A site that mixes hydrophobic side chains, charged groups and exposed loop backbone asks a binder to cover nonpolar surface without leaving polar groups unpartnered. Here the site belongs to holo-[acyl-carrier-protein] synthase from Lactobacillales, and the binder is an antibody Fv.

Target sequence: MVFGTGVDNVELSRIQKALTRSERFVEQVLTAVELEKYNSFQSTARKTEFLAGRWAAKEAFSKAYGTGFGKALGMHDLEIKNDELGKPFFTKHPFDGQVHLSISHSNLEAVAFVVLEKN

Starting design: VH: QVELVQSGAEVKKPGESLKISCKGSGYTFTDRNIGWVRQAPGKGLEWMGIIYPVFDLTRYSPSFQGQVTISADKSISTAYLQWSSLKASDTAMYYCATVPRGGRGLEYWGQGTLVTVSS VL: DIALTQPASVSGSPGQSITISCTGTSSDVFEFFKVSWYQQHPGKAPKLMIYDVNKRPSGVSNRFSGSKSGNTASLTISGLQAEDEADYYCSSADYFSADMVFGGGTKLTVL

The two are predicted to dock like this:
């Protein structure tokens, strides 16, 4: 049974702007595990794309989870990795059920879609 | 019609306990979250915290963590805000307000409960 | 930790347009935060006027509009009317800490 769905998109230019404005932005969004992957990329373009995808995914999760205002869900309560086929999935999340994730991007935006499914 | 009806005004002395209520009607109680907002006389709005009835989960603003208890009784569609030992500085108007699951605004507000703490 | 700064007061005459600002002072990522605006008449509960930066709830006049640029969100009231005289609060959720904050409030006087 579907518990909730969420979608989010973010412009890469907004992520780039945030990176130039805040040295802490990356660390505020990414977990230590995700930050290691982020830092493994050599180009700024790949770093921006990765961060935008993770931002959009975490935003989409928060919408599907339905927390609204308050401290129910922070960026570090969520962690995403890729499997052997490159498919993204949440390795850390508070939902008691299945979480489905898709991330897509163009040269302008990242888009993420999340489905929360109860058993 | 979503409606929140709060318990009546209270006059208390320092050191006394107090539990005020916020009863929701016109919707399925677990479809919305309940936030609490404080307003001291002549002052602005302060976020206190939120309860997520669907998750049985409560979160507090850092300024209010350990100062109050937020709870709910789903069987009677009622949220609560309580103090174990009131201080004079707790004199304020207290509002409850709804946020739909996945929503971003404090959409419906109770009428407020005035709490006066004086010797 | 994000702080929201609003002017203490603004004033305008009937029929004018006025703008109330809300500036993020402690976060250089404020542009990702969704901003809401609340109107409060004396002795009354606040009322949601704008959510998600620029969206109006049902029943809110189109004279009220919201925008955001950089670290500053704005509430614009066109065709100012006497009943618009109230306190106005911005609010935003801090996505990184999952906390919510209100600005200090702006008293609008209609002259």
């Amino acid at each position: 049974m579907v518990f909730g769905t969420g979608v989010d998109n973010v412009e890469l230019s907004r992520i780039q702007k945030a990176l130039t404005r805040s040295e802490r932005f990356v660390e505020q969004v990414l977990t230590a595990v995700e930050l290691e992957k982020y830092n493994s990329f050599q180009s700024t373009a790949r770093k921006t794309e990765f961060l935008a995808g993770r931002w959009a995914a975490k935003e989409a999760f928060s919408k599907a989870y339905g927390t609204g205002f308050g401290k129910a869900l922070g960026m570090h309560d969520l962690e995403i990795k890729n499997d052997e086929l490159g498919k993204p999935f949440f390795t850390k999340h508070p939902f008691d059920g299945q979480v489905h994730l898709s991330i897509s991007h163009s040269n302008l935006e990242a888009v993420a879609f999340v489905v929360l499914e109860k058993n | 019609q979503v409606e929140l009806v709060q318990s009546g005004a209270e006059v208390k002395k320092p050191g006394e306990s107090l539990k005020i209520s916020c009863k929701g009607s016109g919707y399925t109680f677990t479809d919305r979250n309940i936030g609490w907002v404080r307003q001291a006389p002549g002052k602005g709005l302060e976020w206190m915290g939120i309860i997520y009835p669907v998750f049985d989960l409560t979160r507090y603003s850092p300024s209010f963590q350990g100062q109050v208890t937020i709870s709910a009784d789903k069987s009677i569609s009622t949220a609560y805000l309580q103090w174990s030992s009131l201080k004079a500085s707790d004199t304020a108007m207290y509002y409850c307000a709804t946020v739909p699951r996945g929503g971003r605004g404090l959409e419906y507000w109770g009428q407020g409960t005035l709490v006066t703490v004086s010797s | 930790d994000i702080a929201l700064t609003q002017p203490a007061s603004v004033s305008g005459s009937p029929g004018q347009s006025i703008t109330i600002s809300c500036t993020g002072t402690s976060s250089d990522v404020f542009e990702f935060f969704k901003v809401s605006w609340y109107q409060q008449h004396p002795g009354k509960a606040p009322k949601l006027m704008i959510y998600d930066v620029n969206k109006r709830p049902s029943g809110v006049s189109n004279r009220f509009s919201g925008s955001k640029s950089g670290n500053t969100a704005s509430l614009t009231i066109s065709g100012l009317q006497a009943e618009d005289e109230a306190d106005y609060y911005c609010s935003s959720a801090d996505y990184f800490s999952a906390d919510m904050v209100f600005g200090g409030g702006t008293k609008l006087t209609v002259l």

All structures and binding effects here are computed, not measured. Numbering is sequential along each chain, and each mutant is compared with the baseline, the best design so far.

## Light-chain S97G

Is the light-chain S97G mutant predicted to bind more strongly than the starting design? No, more weakly. Neither design can be placed reliably on the target, so contacts cannot explain this CDR-L3 result. Ser97 stays.

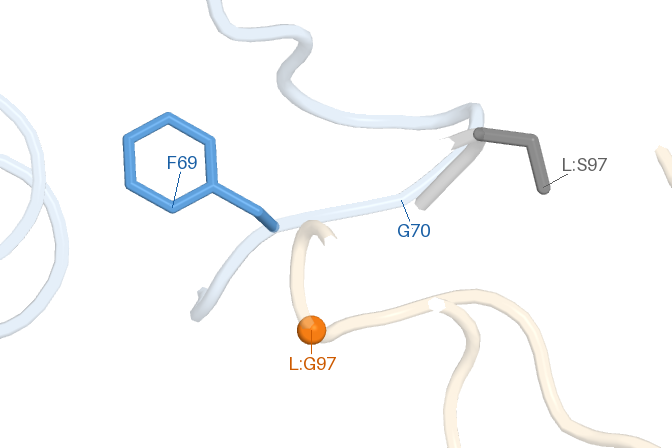
Light-chain S97G near target Phe69 and Gly70 (blue), with the old side chain gray, the new orange, and the old binder laid onto the new pose. Throughout, dashed lines are the polar contacts of just the one model drawn; the text counts only contacts that most of the models share.

## Light-chain F32L

Is light-chain F32L favourable for predicted binding? Yes, highly favourable, and it enters the baseline. With Phe32 in CDR-L1, the binding mode is uncertain. Leu32 settles against target Arg14, Ile15, Phe25 and Trp55, suggesting that this largely hydrophobic helical patch suits a compact aliphatic group better than a ring.

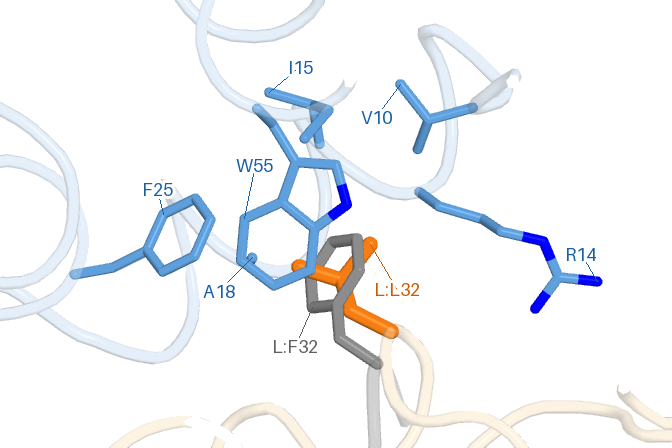
Light-chain F32L among target Arg14, Ile15, Phe25 and Trp55.

## Light-chain E31D

After light-chain E31D, is the antibody expected to bind more or less tightly? Apparently neither, so Glu31 stays. This CDR-L1 glutamate forms salt bridges with target Arg14, Lys17 and Arg21. The shorter aspartate bridges only to Arg14, but adds a hydrogen bond to it through its own backbone. Light-chain Asp28 also meets target Arg21, perhaps compensating further.

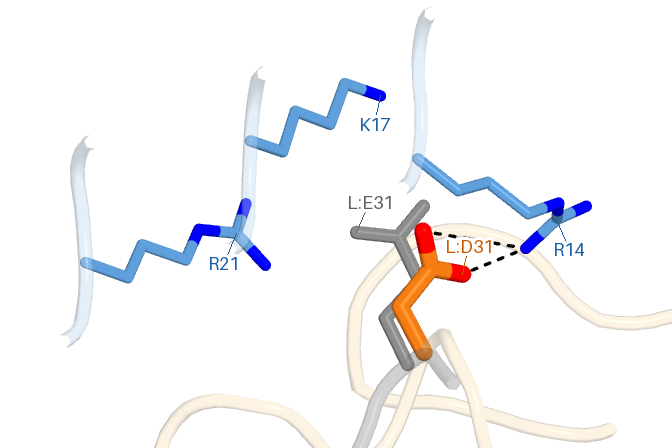
Light-chain E31D beside target Arg14, Lys17 and Arg21.

## Light-chain A98G

What happens to binding with light-chain A98G? It is predicted to improve, and Gly98 joins the baseline. In CDR-L3, Ala98 rests against target Lys71, whereas glycine only grazes Gly70 and Lys71. Less contact does not explain the gain; glycine may let the loop bend more comfortably.

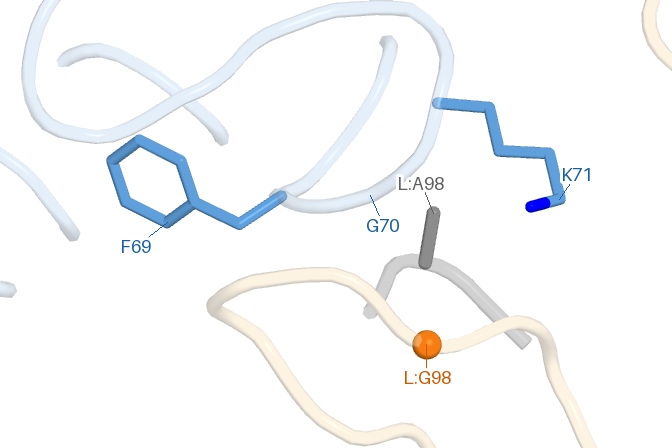
Light-chain A98G near target Phe69, Gly70 and Lys71.

## Heavy-chain N33T

Is the heavy-chain N33T mutant a stronger predicted binder than the baseline? No, weaker. Asn33 in CDR-H1 hydrogen-bonds to the backbone of target Gly66, while threonine merely brushes Thr67, and nearby contacts shift. Threonine is probably too short to replace the amide, so Asn33 stays.

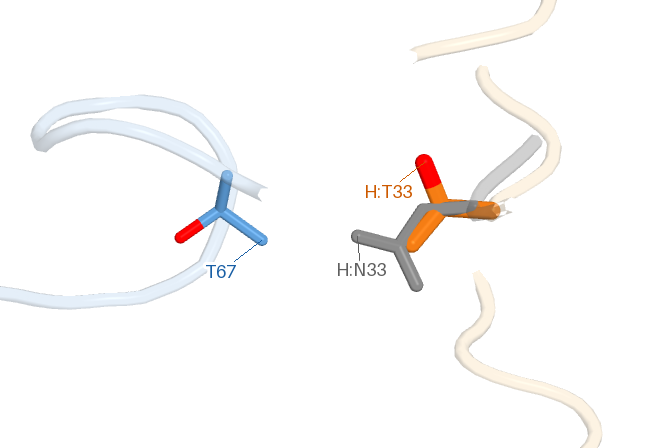
Heavy-chain N33T near target Thr67, with the old binder laid onto the new pose.

## Light-chain E31A

Could light-chain E31A be favourable for binding? No, it is computed to be unfavourable. Alanine's backbone hydrogen-bonds to target Arg14, but glutamate's packing there and its salt bridges to Lys17 and Arg21 vanish. Since aspartate is tolerated, negative charge seems to matter beside this basic helix. Glu31 remains.

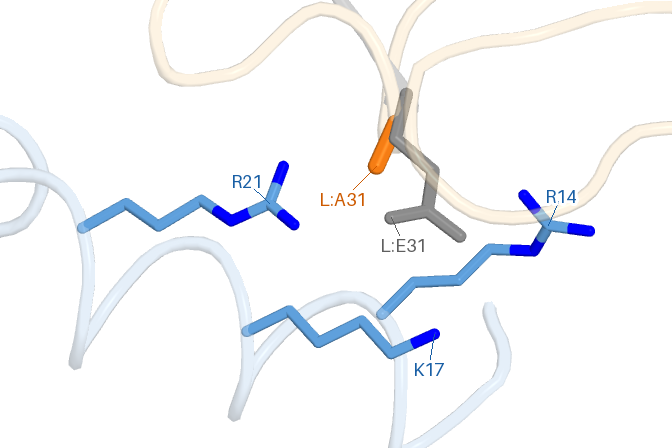
Light-chain E31A beside target Arg14, Lys17 and Arg21.

## Heavy-chain N33H and light-chain D28E

After heavy-chain N33H and light-chain D28E, is modelled binding tighter or looser? Much looser, and neither is kept. His33 preserves the hydrogen bond to target Gly66 and presses against it, while Glu28, like aspartate, lies against target Arg21 and Ser22. Elsewhere, light-chain Asp52 gains a salt bridge to target Lys63, but heavy-chain Arg59 loses its hydrogen bond to target Lys71. Added bulk may shift the fit, though neither mutation can be blamed alone.

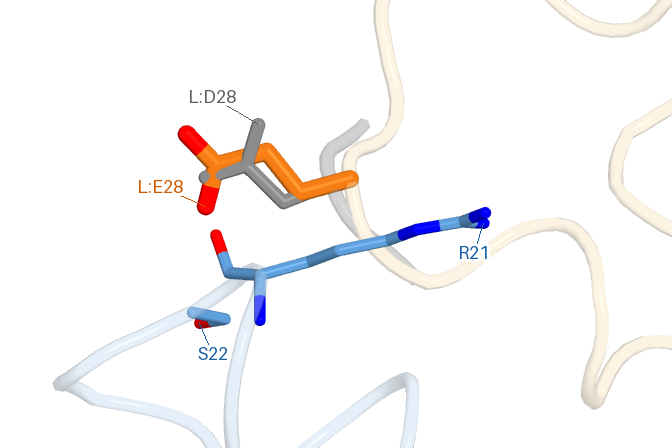
Light-chain D28E beside target Arg21 and Ser22.

## Light-chain E31D with Gly98 present

What does light-chain E31D do on the current baseline? Predicted binding stays about level, and Glu31 is retained. Both acids lean on target Arg14, but aspartate trades salt bridges with Lys17 and Arg21 for one with Arg14. This helix apparently offers a partner for either length of acid.

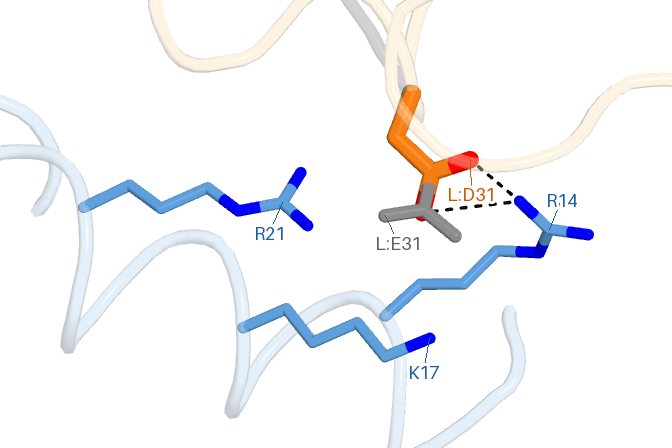
Light-chain E31D with target Arg14, Lys17 and Arg21.

## Light-chain Y95L and F96L

Is the mutant with light-chain Y95L and F96L predicted to be a stronger binder? No, far weaker, so both CDR-L3 rings stay. Leu95 still meets target Trp55 and Glu59, but loses tyrosine's Phe69 contact and hydrogen bond to Glu59. Leu96 keeps target Gln28, Trp55 and Met75, but loses Phe25 and Val29. Heavy-chain Arg59 also releases target Lys71, although new hydrogen bonds form elsewhere. The leucines probably underfill this broad surface; their separate costs are unknown.

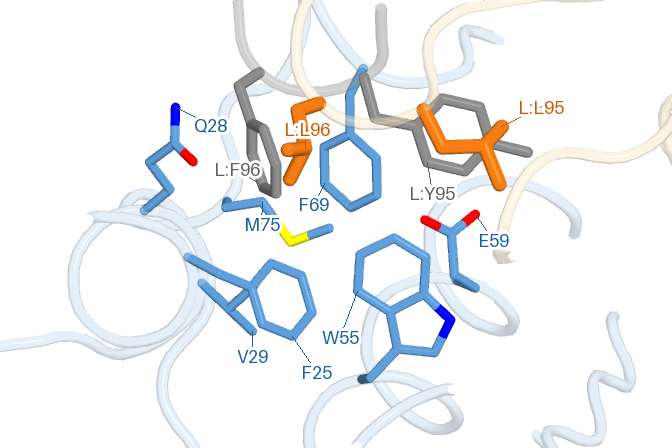
Light-chain Y95L and F96L among target Phe25, Gln28, Val29, Trp55, Glu59, Phe69 and Met75.

## Heavy-chain G102D and light-chain A93V

Are heavy-chain G102D and light-chain A93V favourable together? Yes, predicted binding improves, and both enter the baseline. Asp102 in CDR-H3, like glycine, only skims target Lys63. Val93 in CDR-L3 lightly touches target Phe69 and Gly70, where alanine has no lasting contact. Heavy-chain Arg101 gains a hydrogen bond to the backbone of target Ala64, and the light-chain Ser97 backbone gains one to target Lys71, while light-chain Glu31 stops packing against target Arg14. The benefit may be indirect and cannot be assigned to either mutation.

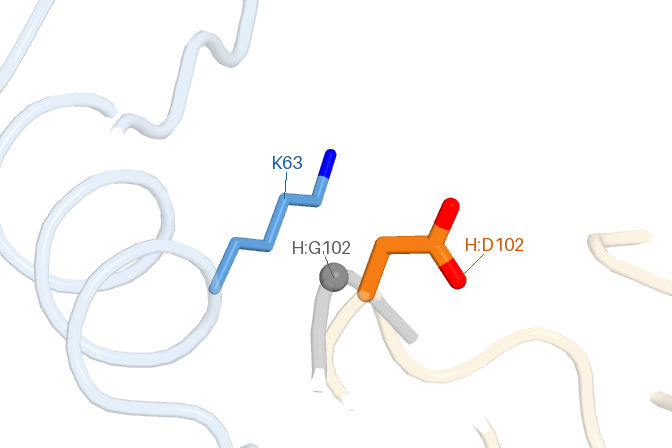
Heavy-chain G102D near target Lys63.

## Heavy-chain R59I and D102F

After heavy-chain R59I and D102F, does the antibody hold on more or less tightly? Far less tightly, by prediction. Arg59 in CDR-H2 lies along target Lys71 and Ala72 and hydrogen-bonds to the Lys71 backbone; isoleucine keeps only the Lys71 packing. Phe102, like aspartate, hardly reaches target Lys63. The hydrogen bonds just gained also disappear. Lost polar contacts are a plausible cause, but either mutation could contribute, and both are dropped.

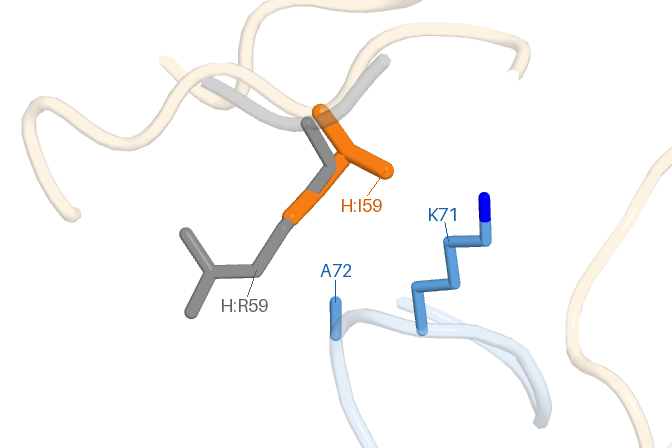
Heavy-chain R59I beside target Lys71 and Ala72.

## Light-chain F30G

What happens when the antibody carries light-chain F30G? Computed binding deteriorates sharply, so Phe30 stays. Neither residue contacts the target consistently, yet neighbouring light-chain Val29 loses its hold on target Ala18 and Phe25. The ring probably braces CDR-L1, which glycine would leave more flexible.

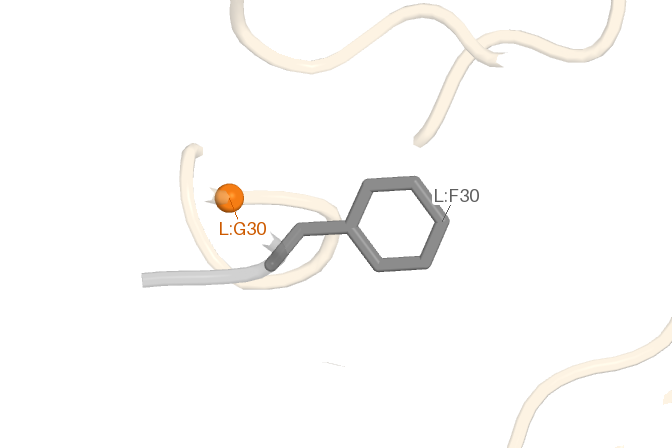
Light-chain F30G, with no target residue close enough to draw.

## Heavy-chain F55H

Is the heavy-chain F55H mutant a stronger predicted binder? No, roughly equivalent, and Phe55 stays. This CDR-H2 ring contacts target Phe3, Tyr65 and Thr67. Histidine gives up Thr67 but hydrogen-bonds to the Tyr65 backbone, apparently an even trade.

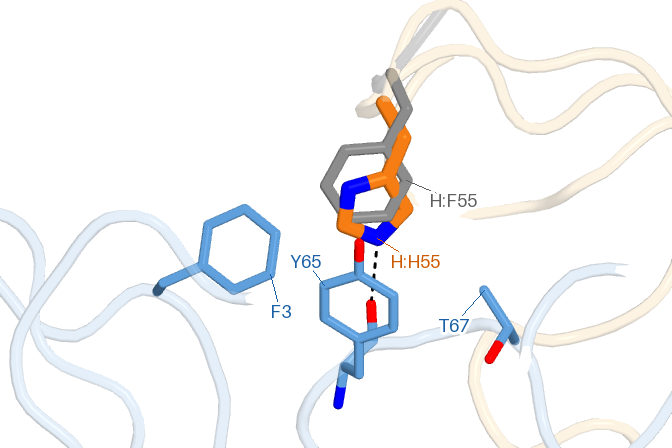
Heavy-chain F55H among target Phe3, Tyr65 and Thr67.

## Heavy-chain R101T

Would heavy-chain R101T be favourable for binding? No, it is modelled as unfavourable. Arg101 in CDR-H3 spans target Phe3 and Gly66 and hydrogen-bonds to the Ala64 backbone. Threonine retains only the Gly66 contact, presumably for lack of reach. Arg101 stays.

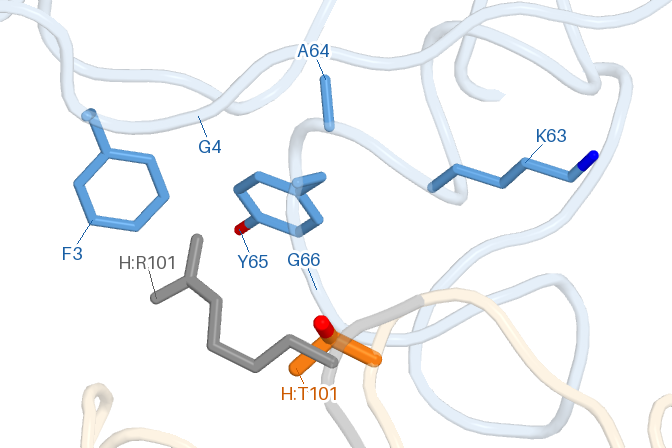
Heavy-chain R101T near target Phe3, Ala64 and Gly66.

## Light-chain L32Y

After light-chain L32Y, is binding expected to be tighter or looser? Much looser, so Leu32 remains. Leucine nestles among target Arg14, Ile15, Ala18, Phe25 and Trp55, while the tyrosine mutant has no dependable binding mode. This echoes phenylalanine and suggests that these rings are too bulky here.

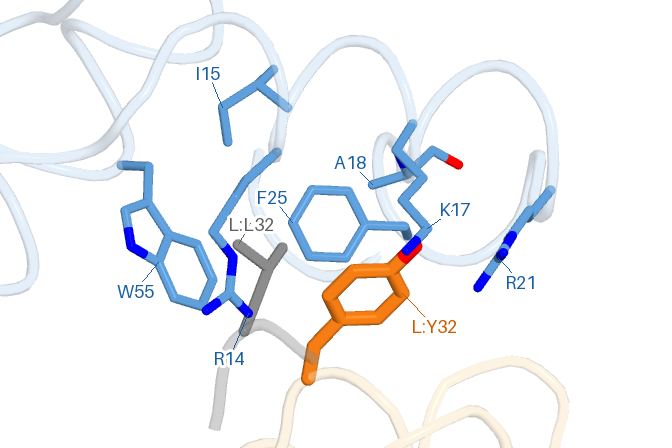
Light-chain L32Y among target Arg14, Ile15, Ala18, Phe25 and Trp55.

## Heavy-chain Y52W

What happens to binding with heavy-chain Y52W? It is predicted to deteriorate greatly, and Tyr52 stays. Both CDR-H2 rings cover target Thr67 and Ala72, and tryptophan adds a hydrogen bond to the Gly66 backbone. However, target Lys71 loses its hydrogen bonds with heavy-chain Arg59 and light-chain Ser97, and its salt bridge with light-chain Asp99. The larger ring may pry this network apart.

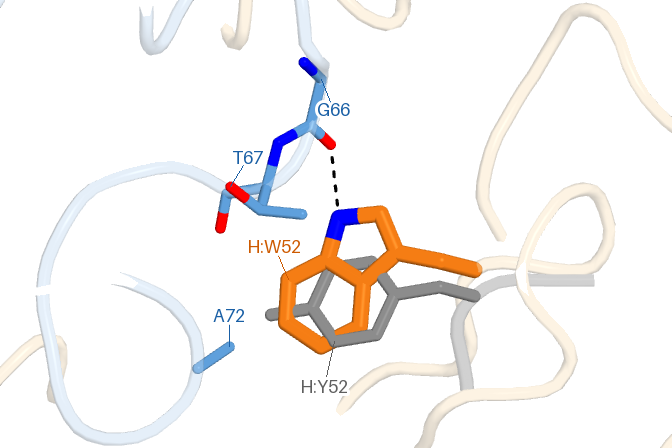
Heavy-chain Y52W beside target Gly66, Thr67 and Ala72.

## What the predictions favour

The best design carries light-chain F32L, A93V and A98G with heavy-chain G102D, and its predicted binding is far better than the starting design's.

Final sequence: VH: QVELVQSGAEVKKPGESLKISCKGSGYTFTDRNIGWVRQAPGKGLEWMGIIYPVFDLTRYSPSFQGQVTISADKSISTAYLQWSSLKASDTAMYYCATVPRDGRGLEYWGQGTLVTVSS VL: DIALTQPASVSGSPGQSITISCTGTSSDVFELFKVSWYQQHPGKAPKLMIYDVNKRPSGVSNRFSGSKSGNTASLTISGLQAEDEADYYCSSVDYFSGDMVFGGGTKLTVL

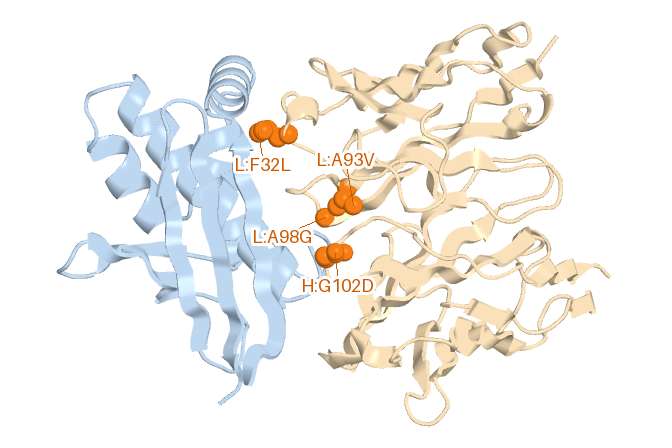
The final complex, with the target pale blue, the binder pale orange and side chains that differ from the start as orange spheres.

Against the target's helices, the predictions favour a compact leucine at light-chain 32, the aromatic pair Tyr95 and Phe96 from the light chain around target Trp55, and an acid at light-chain 31 facing the basic residues.

Along target Ala64 to Ala72, they favour side chains that donate hydrogen bonds to backbone: heavy-chain Asn33, Arg101 and probably Arg59. Light-chain Ser97, Gly98 and Asp99 gather around target Lys71, with Gly98 bonding backbone to backbone in the final model. Heavy-chain 55 accepts phenylalanine or histidine, while heavy-chain Asp102 and light-chain Val93 are supported only as a pair.

The predictions disfavour phenylalanine or tyrosine at light-chain 32, tryptophan in place of heavy-chain Tyr52, shortened hydrogen-bond donors, and glycine at light-chain 97 or 30, even though the latter position makes no steady contact with the target.